# Designing a minibinder against kinesin light chain

The target is kinesin light chain from leotiomyceta, possibly a single domain of it.

Target sequence: MGNLASTYRNQGRWKEAEALEVQVMETRKRMLGEEHPDTLASMNNLAFTWKGIGRDGDALGLLQTCFDLQQQVLGEAHPSTVSTLSALEAWLEENEQPVV

Starting binder sequence: SRDELEAVLRKHIRAMKAFADKQVAAAANNPRLSPRGRQRQVEKIQRIYRRHLARLIAAAFNADDPDDLDAELQEIYEDLIEDILDQIAADNN

The predicted pose of the binder on its target:
Amino acid sequence: MGNLASTYRNQGRWKEAEALEVQVMETRKRMLGEEHPDTLASMNNLAFTWKGIGRDGDALGLLQTCFDLQQQVLGEAHPSTVSTLSALEAWLEENEQPVV
Amino acid sequence: SRDELEAVLRKHIRAMKAFADKQVAAAANNPRLSPRGRQRQVEKIQRIYRRHLARLIAAAFNADDPDDLDAELQEIYEDLIEDILDQIAADNN
Repeated sequence: MGNLASTYRNQGRWKEAEALEVQVMETRKRMLGEEHPDTLASMNNLAFTWKGIGRDGDALGLLQTCFDLQQQVLGEAHPSTVSTLSALEAWLEENEQPVV
Repeated sequence: SRDELEAVLRKHIRAMKAFADKQVAAAANNPRLSPRGRQRQVEKIQRIYRRHLARLIAAAFNADDPDDLDAELQEIYEDLIEDILDQIAADNN
């Protein structure tokens, strides 16, 4: 299921990826809890899918929530935590005019 | 407003990143350090940057007033400058 959603994202099929990732995230929240590392990975995947759809506000909010939990659960130095912070930084800078 | 808060946040991210990038470049070519010392100083600066970036983003998510946010982010930026310069001074001695 995760591989299929990842394939959809790589093909630009954001709506199809979203449907799968919402199901995966909700299932993991129920079965493993909101703070479980696998649940956090699902939140991250969905945030990137929402970004691909153009739901920038929702994507940013979910990614920030994911980052806060990653800091608490995995620690600030964990590769996933560092990667999420880098994505947040990049997304926050995107509203620049890239063309003068 | 939401647009004003985002503008304040982006202003300070740009300032922090510009300062940190300049210090990373200087550390990478620091004549007072060995090649391994230069790499260690670069890594320390990057860790300090990430810690303050996380503080800045958290402040922005909790903010309601752009002027209050601007003041808080200015303090975080000043802390970043101090921490990076203190690290450089410590490593160079």

All structures here are predicted, and every binding outcome is computed from them rather than measured.

## The binder's second helix

Q: Binder Leu53, in the second helix, rests against target Leu85 and Glu89. What does the swap L53R do?

A: Predicted affinity falls sharply, and the starting design remains the parent, the best design so far and the base for the next variant. No reliable bound arrangement emerges. Arginine might seem a good partner for target Glu89, but it probably brings a charge to where target Leu85 needs a nonpolar neighbour.

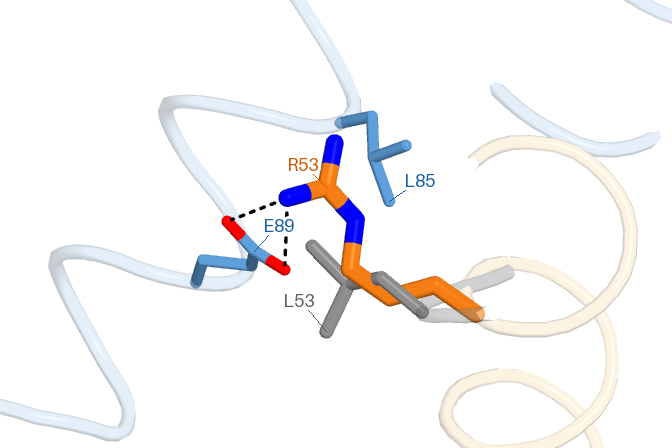
L53R beside target Leu85 and Glu89, with the old side chain in gray, the new one in orange and target residues in blue. Here and below, any dashes link polar atoms that lie close in one sampled model; the text counts only contacts that most of the models share.

Q: Further along that helix, binder Phe61 lies against target Gly61 and Gln64. How does F61Y, which adds one hydroxyl group, compare with the parent?

A: It gives a predicted loss, so Phe61 stays. The variant's placement is uncertain, but the hydroxyl may be hard to accommodate where the ring approaches the target helix.

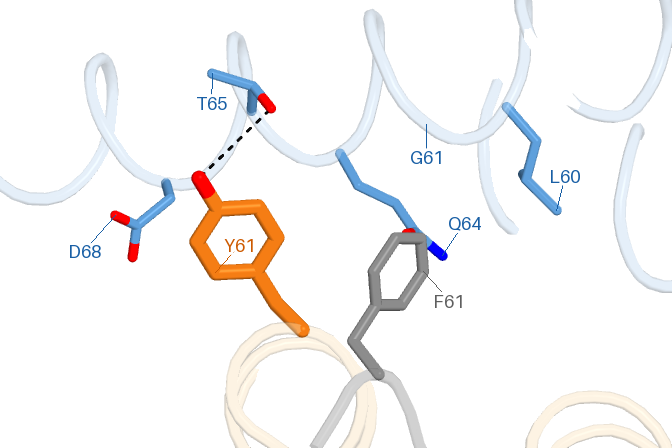
F61Y with target Leu60, Gly61, Gln64, Thr65 and Asp68.

## Across both binder helices

Q: Binder Ile13, in the first helix, contacts target Leu92 and Glu93. In the second, Ile57 meets target Leu92 and Ala58 grazes target Gln64. What follows from I13R, I57L and A58K together?

A: Predicted affinity rises, and this variant becomes the parent. Arg13 keeps the old packing and forms salt bridges with target Glu89, Glu93 and Glu96. Leu57 settles on target Leu88, while Lys58 only brushes target Gln64 and Asp68. Binder Lys17 loses its bridge to target Glu93, and binder Arg50 leaves target Val82. A positive charge among three glutamates is a plausible benefit, though no single swap can be credited.

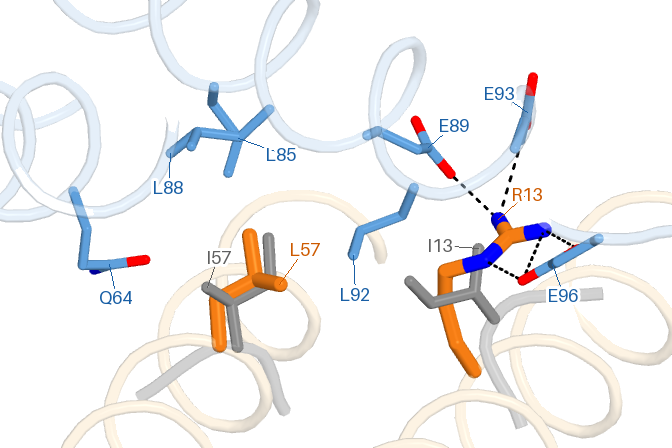
I13R and I57L among target residues including Leu88, Glu89, Leu92, Glu93 and Glu96.

Q: Binder Arg10 touches target Asn95 and Glu96, Arg51 forms a salt bridge with target loop residue Glu76, and Leu53 covers target Leu85 and Glu89. How do R10L, R51M and L53I fare?

A: The predicted loss is large, and the parent stands. With no dependable model of the complex, the cause is unclear. Two positive charges disappear from an acidic neighbourhood, and isoleucine's branching may fit less well than leucine's.

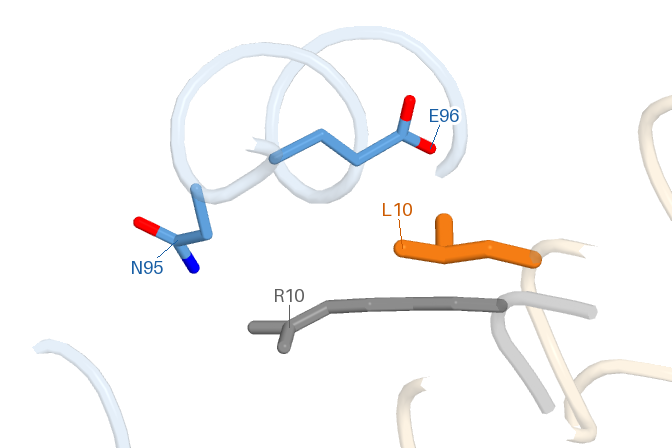
R10L with target Asn95 and Glu96.

Q: Binder Arg51 pairs with target Glu76, Leu53 sits on target Leu85 and Glu89, and Lys58 skims target Gln64 and Asp68. What happens with R51S, L53K and K58E?

A: Predicted affinity falls steeply, and none is kept. The binder cannot be placed reliably, but each swap has a possible cost: Ser51 cannot form a salt bridge, Lys53 puts charge beside target Leu85, and Glu58 may repel target Asp68.

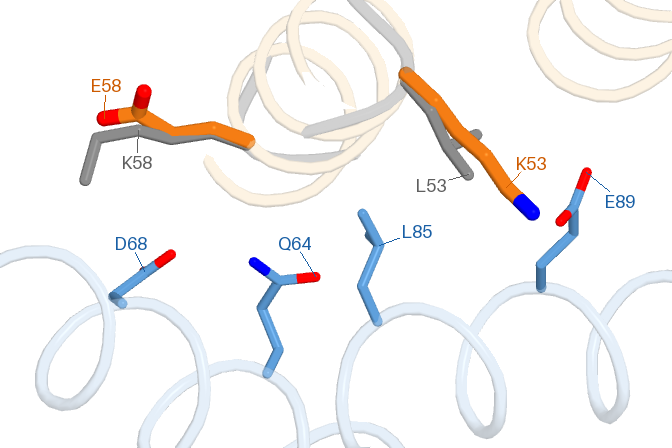
L53K and K58E laid onto the parent's pose, with target Gln64, Asp68, Leu85 and Glu89.

Q: Binder Leu9 contacts target Leu92, Lys58 lightly touches target Gln64 and Asp68, and Phe61 meets target Gly61 and Gln64. Where do L9E, K58I and F61Y lead?

A: They lead to a large predicted loss and no trustworthy complex, so the parent is unchanged. F61Y is already unfavorable alone in the starting design, and a glutamate beside the nonpolar target Leu92 may add to the cost.

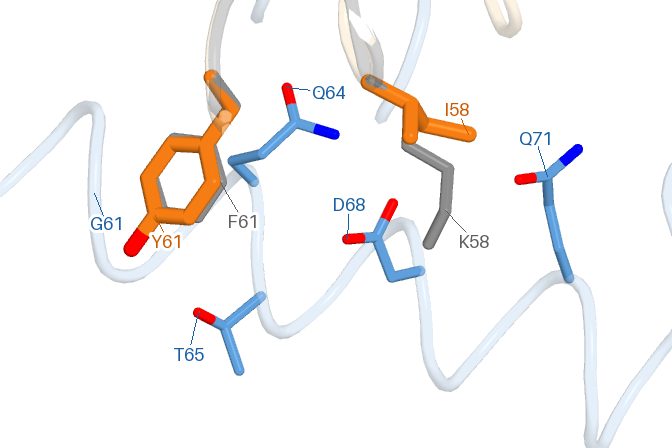
F61Y and K58I laid onto the parent's pose, with target Gly61, Gln64, Thr65, Asp68 and Gln71.

Q: Binder Arg10 lies along target Asn95 and Glu96, Arg51 bridges to target Glu76, and Phe61 covers target Gly61 and Gln64. What about R10Q, R51W and F61I?

A: Predicted affinity falls far below the parent's, and the variant is dropped. Its contacts are uncertain. Losing two positive charges could matter, as could trading a flat ring for a branched side chain.

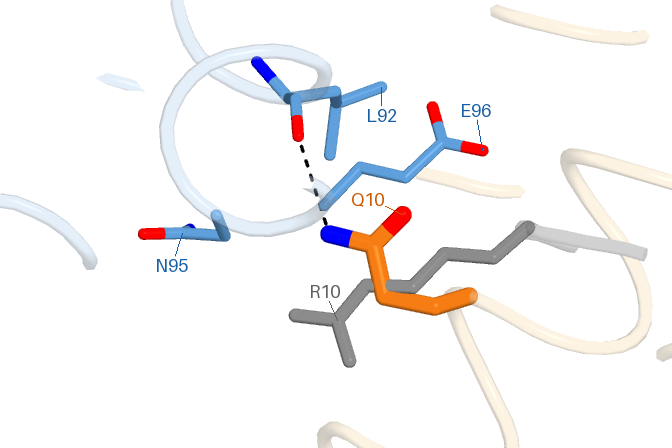
R10Q with target Leu92, Asn95 and Glu96.

Q: Binder Arg13 bridges to target Glu89, Glu93 and Glu96, Lys58 grazes target Gln64 and Asp68, and Phe61 rests on target Gly61 and Gln64. What is the effect of R13L, K58S and F61K?

A: Predicted affinity holds about level, and the parent stays. Leu13 touches only target Leu92, and Ser58 just reaches target Gln64. However, Lys61 lies against that glutamine and pairs with target Asp68, binder Lys17 bridges to target Glu89 and touches Glu93, and binder Arg50 regains target Val82. The new charge pairs may offset those lost.

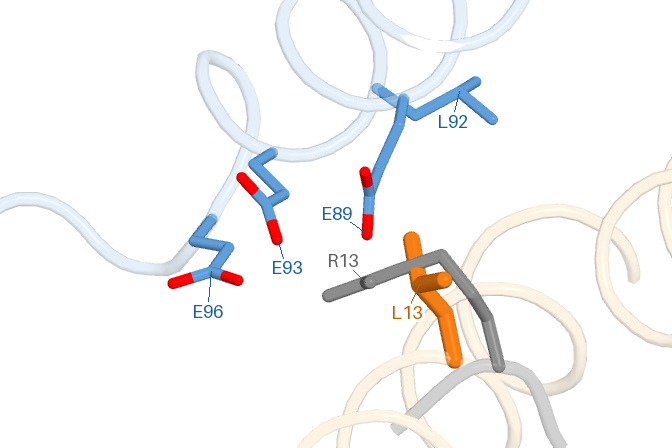
R13L with target Glu89, Leu92, Glu93 and Glu96.

## Binder positions 53 and 61

Q: Binder Leu53 sits against target Leu85 and Glu89. How does L53H, which introduces a small aromatic ring, compare?

A: A large predicted loss results, with no reliable placement, and Leu53 is retained. Histidine is flatter and more polar than leucine. Together with the arginine result, this suggests a site that favors leucine's nonpolar surface and perhaps its particular shape.

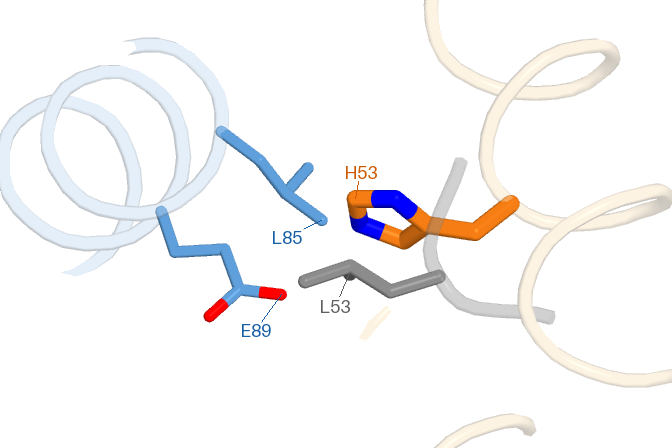
L53H with target Leu85 and Glu89.

Q: Binder Phe61 contacts target Gly61 and Gln64. What does the larger ring system of F61W do?

A: Predicted affinity falls, so the swap is left behind. Trp61 keeps target Gly61 but no longer lies against Gln64. Glycine, having no side chain, leaves a shallow space on a helix, and tryptophan may be too broad to settle into it.

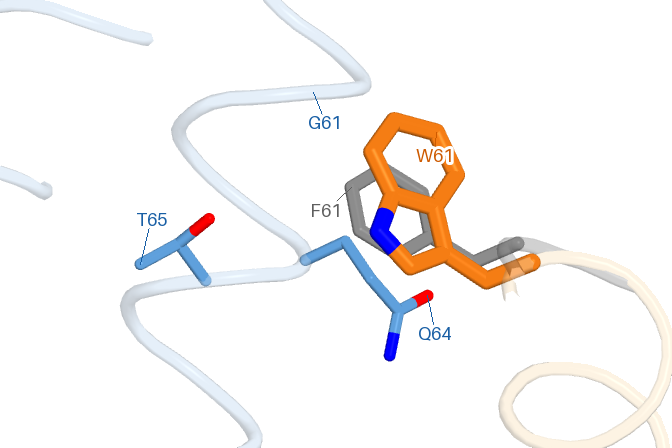
F61W with target Gly61, Gln64 and Thr65.

Q: Suppose that same phenyl ring, on target Gly61 and Gln64, gives way to a long, charged side chain. How does F61R fare?

A: Predicted affinity is about the same, and the parent keeps Phe61. Arg61 hydrogen bonds to target Thr65 and the backbone of target Gly61, lies along Gln64 and Thr65, and bridges to Asp68. Elsewhere, binder Arg14 and Leu57 gain contacts while Leu9, Arg10 and Arg13 lose some. Polar interactions appear able to stand in for the ring.

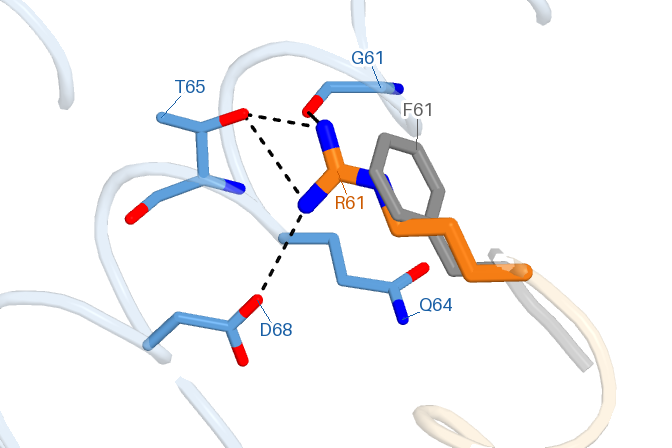
F61R with target Gly61, Gln64, Thr65 and Asp68.

Q: And what if F61T replaces the ring on target Gly61 and Gln64 with a short, polar side chain?

A: The result is a predicted loss, and the parent stands. Thr61 scarcely reaches target Gln64, and binder Arg10 loses target Asn95. Threonine seems too short to supply either the ring's packing or arginine's polar contacts.

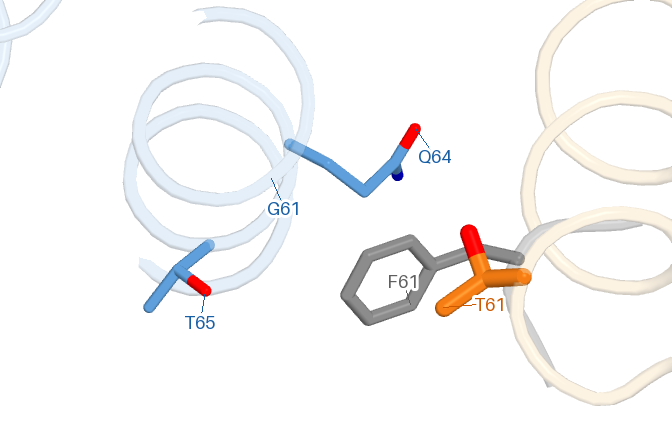
F61T with target Gly61, Gln64 and Thr65.

## The target's helices and flanking loops

Q: Binder Arg50 leans on target Leu85, Arg51 pairs with target Glu76, and Leu57 meets target Leu88. What comes of R50L, R51D and L57S?

A: Predicted affinity falls a long way, and the swaps are discarded. No dependable complex shows why, but Asp51 would face a like charge in target Glu76, and Ser57 would offer little nonpolar surface to target Leu88.

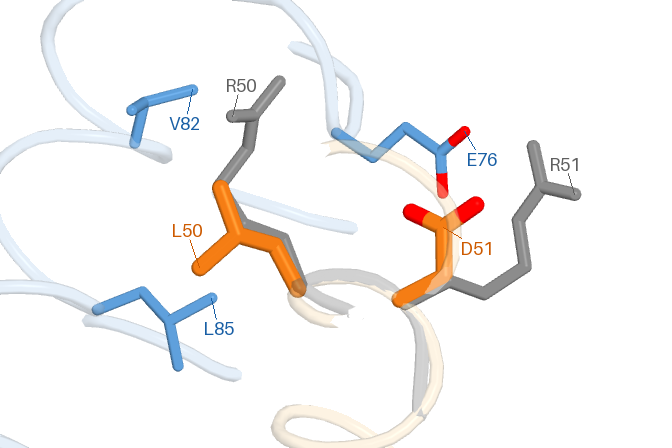
R50L and R51D laid onto the parent's pose, with target Glu76, Val82 and Leu85.

Q: Binder Arg10 contacts target Asn95 and Glu96, Lys58 brushes target Gln64 and Asp68, and Phe61 lies on target Gly61 and Gln64. How do R10P, K58Y and F61L compare with the parent?

A: They bring a heavy predicted loss and are not carried forward. The binder's position is unresolved. Proline lacks the backbone hydrogen that a helix relies on and may distort the first helix, although the other swaps could also contribute.

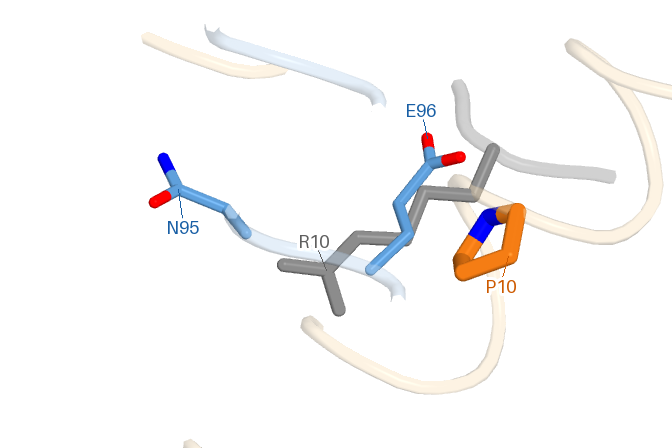
R10P with target Asn95 and Glu96.

Q: What happens when R10N alone shortens the binder side chain that touches target Asn95 and Glu96?

A: Predicted affinity barely moves, and Arg10 stays. Asn10 still touches target Glu96, while binder Arg13 loses its bridge to target Glu89. A positive charge at position 10 therefore seems dispensable, so its removal alone is unlikely to explain the earlier combined losses.

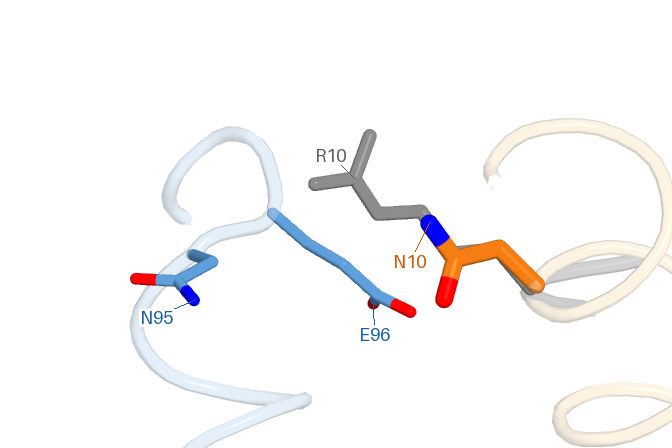
R10N with target Asn95 and Glu96.

Q: Binder Arg10 meets target Asn95 and Glu96, Arg50 rests on target Leu85, and Lys58 skims target Gln64 and Asp68. What do R10T, R50W and K58Y produce?

A: A large predicted loss follows, leaving the parent in place. There is no reliable arrangement to inspect. Two bulky rings may crowd the second helix's binding face, but their effects cannot be separated from that of Thr10.

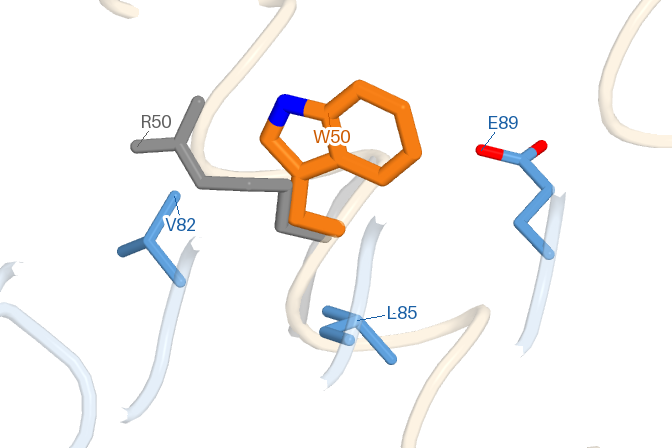
R50W laid onto the parent's pose, with target Val82, Leu85 and Glu89.

Q: Binder Leu9, in the first helix, lies against target Leu92. What does trimming it to a methyl group with L9A do?

A: Predicted affinity rises sharply, and this variant becomes the parent. Ala9 still touches target Leu92. Binder Arg14 gains a bridge to target Glu93, Arg50 reaches target Val82, and Phe61 adds target Leu60. Binder Arg13 gives up its bridge to target Glu96, and Tyr49 its packing against target Glu89. The smaller side chain may let both helices seat more comfortably.

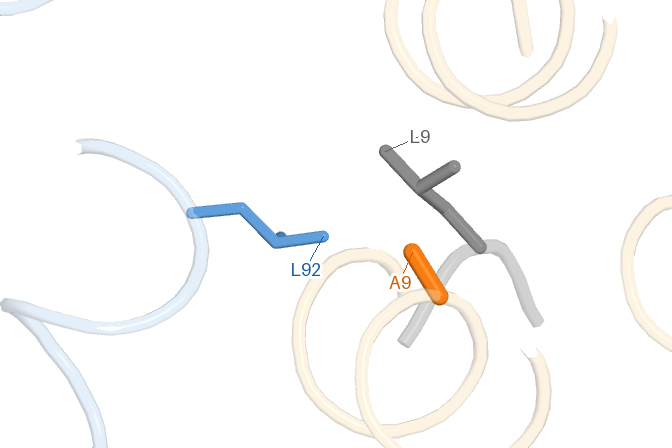
L9A with target Leu92.

## The whole interface

The best design overall carries L9A, I13R, I57L and A58K, and shows a large predicted gain over the start, with a confidently modelled interface.

Final binder sequence: SRDELEAVARKHRRAMKAFADKQVAAAANNPRLSPRGRQRQVEKIQRIYRRHLARLLKAAFNADDPDDLDAELQEIYEDLIEDILDQIAADNN

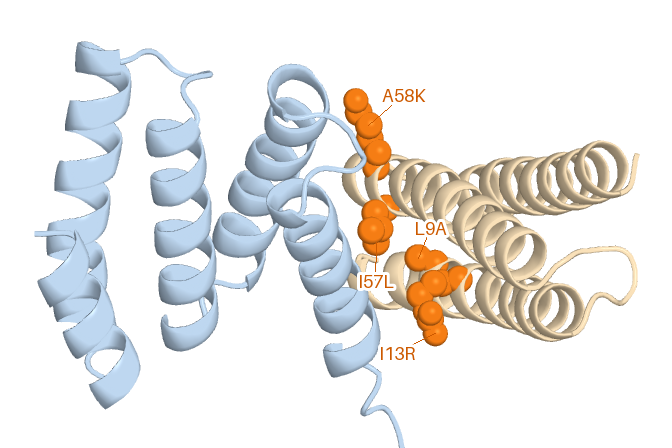
The final complex, with the target in pale blue, the binder in pale orange and side chains that differ from the start as orange spheres.

The predictions favor a nonpolar centre: binder Leu53 on target Leu85, Leu57 on target Leu88 and Leu92, Ala54 on target Phe67, and a small Ala9 beside target Leu92. Single swaps directly support leucine at 53 and alanine at 9.

Around that centre, they favor positive side chains facing the target's acids. Binder Arg13 pairs with target Glu89 and Glu93, Arg14 with target Glu93 and Glu96, Arg51 with target Glu76, and Lys58 with target Asp68, though none of these is tested alone. Binder position 61 suits phenylalanine or a long positive side chain that reaches target Asp68, and position 10 accepts asparagine as well as arginine.

The predictions argue against charged or polar residues at binder position 53, and against tyrosine, tryptophan or threonine at 61. Combined swaps also suggest, less firmly, avoiding proline within the first helix and acidic residues opposite target Glu76, Asp68 or Leu92.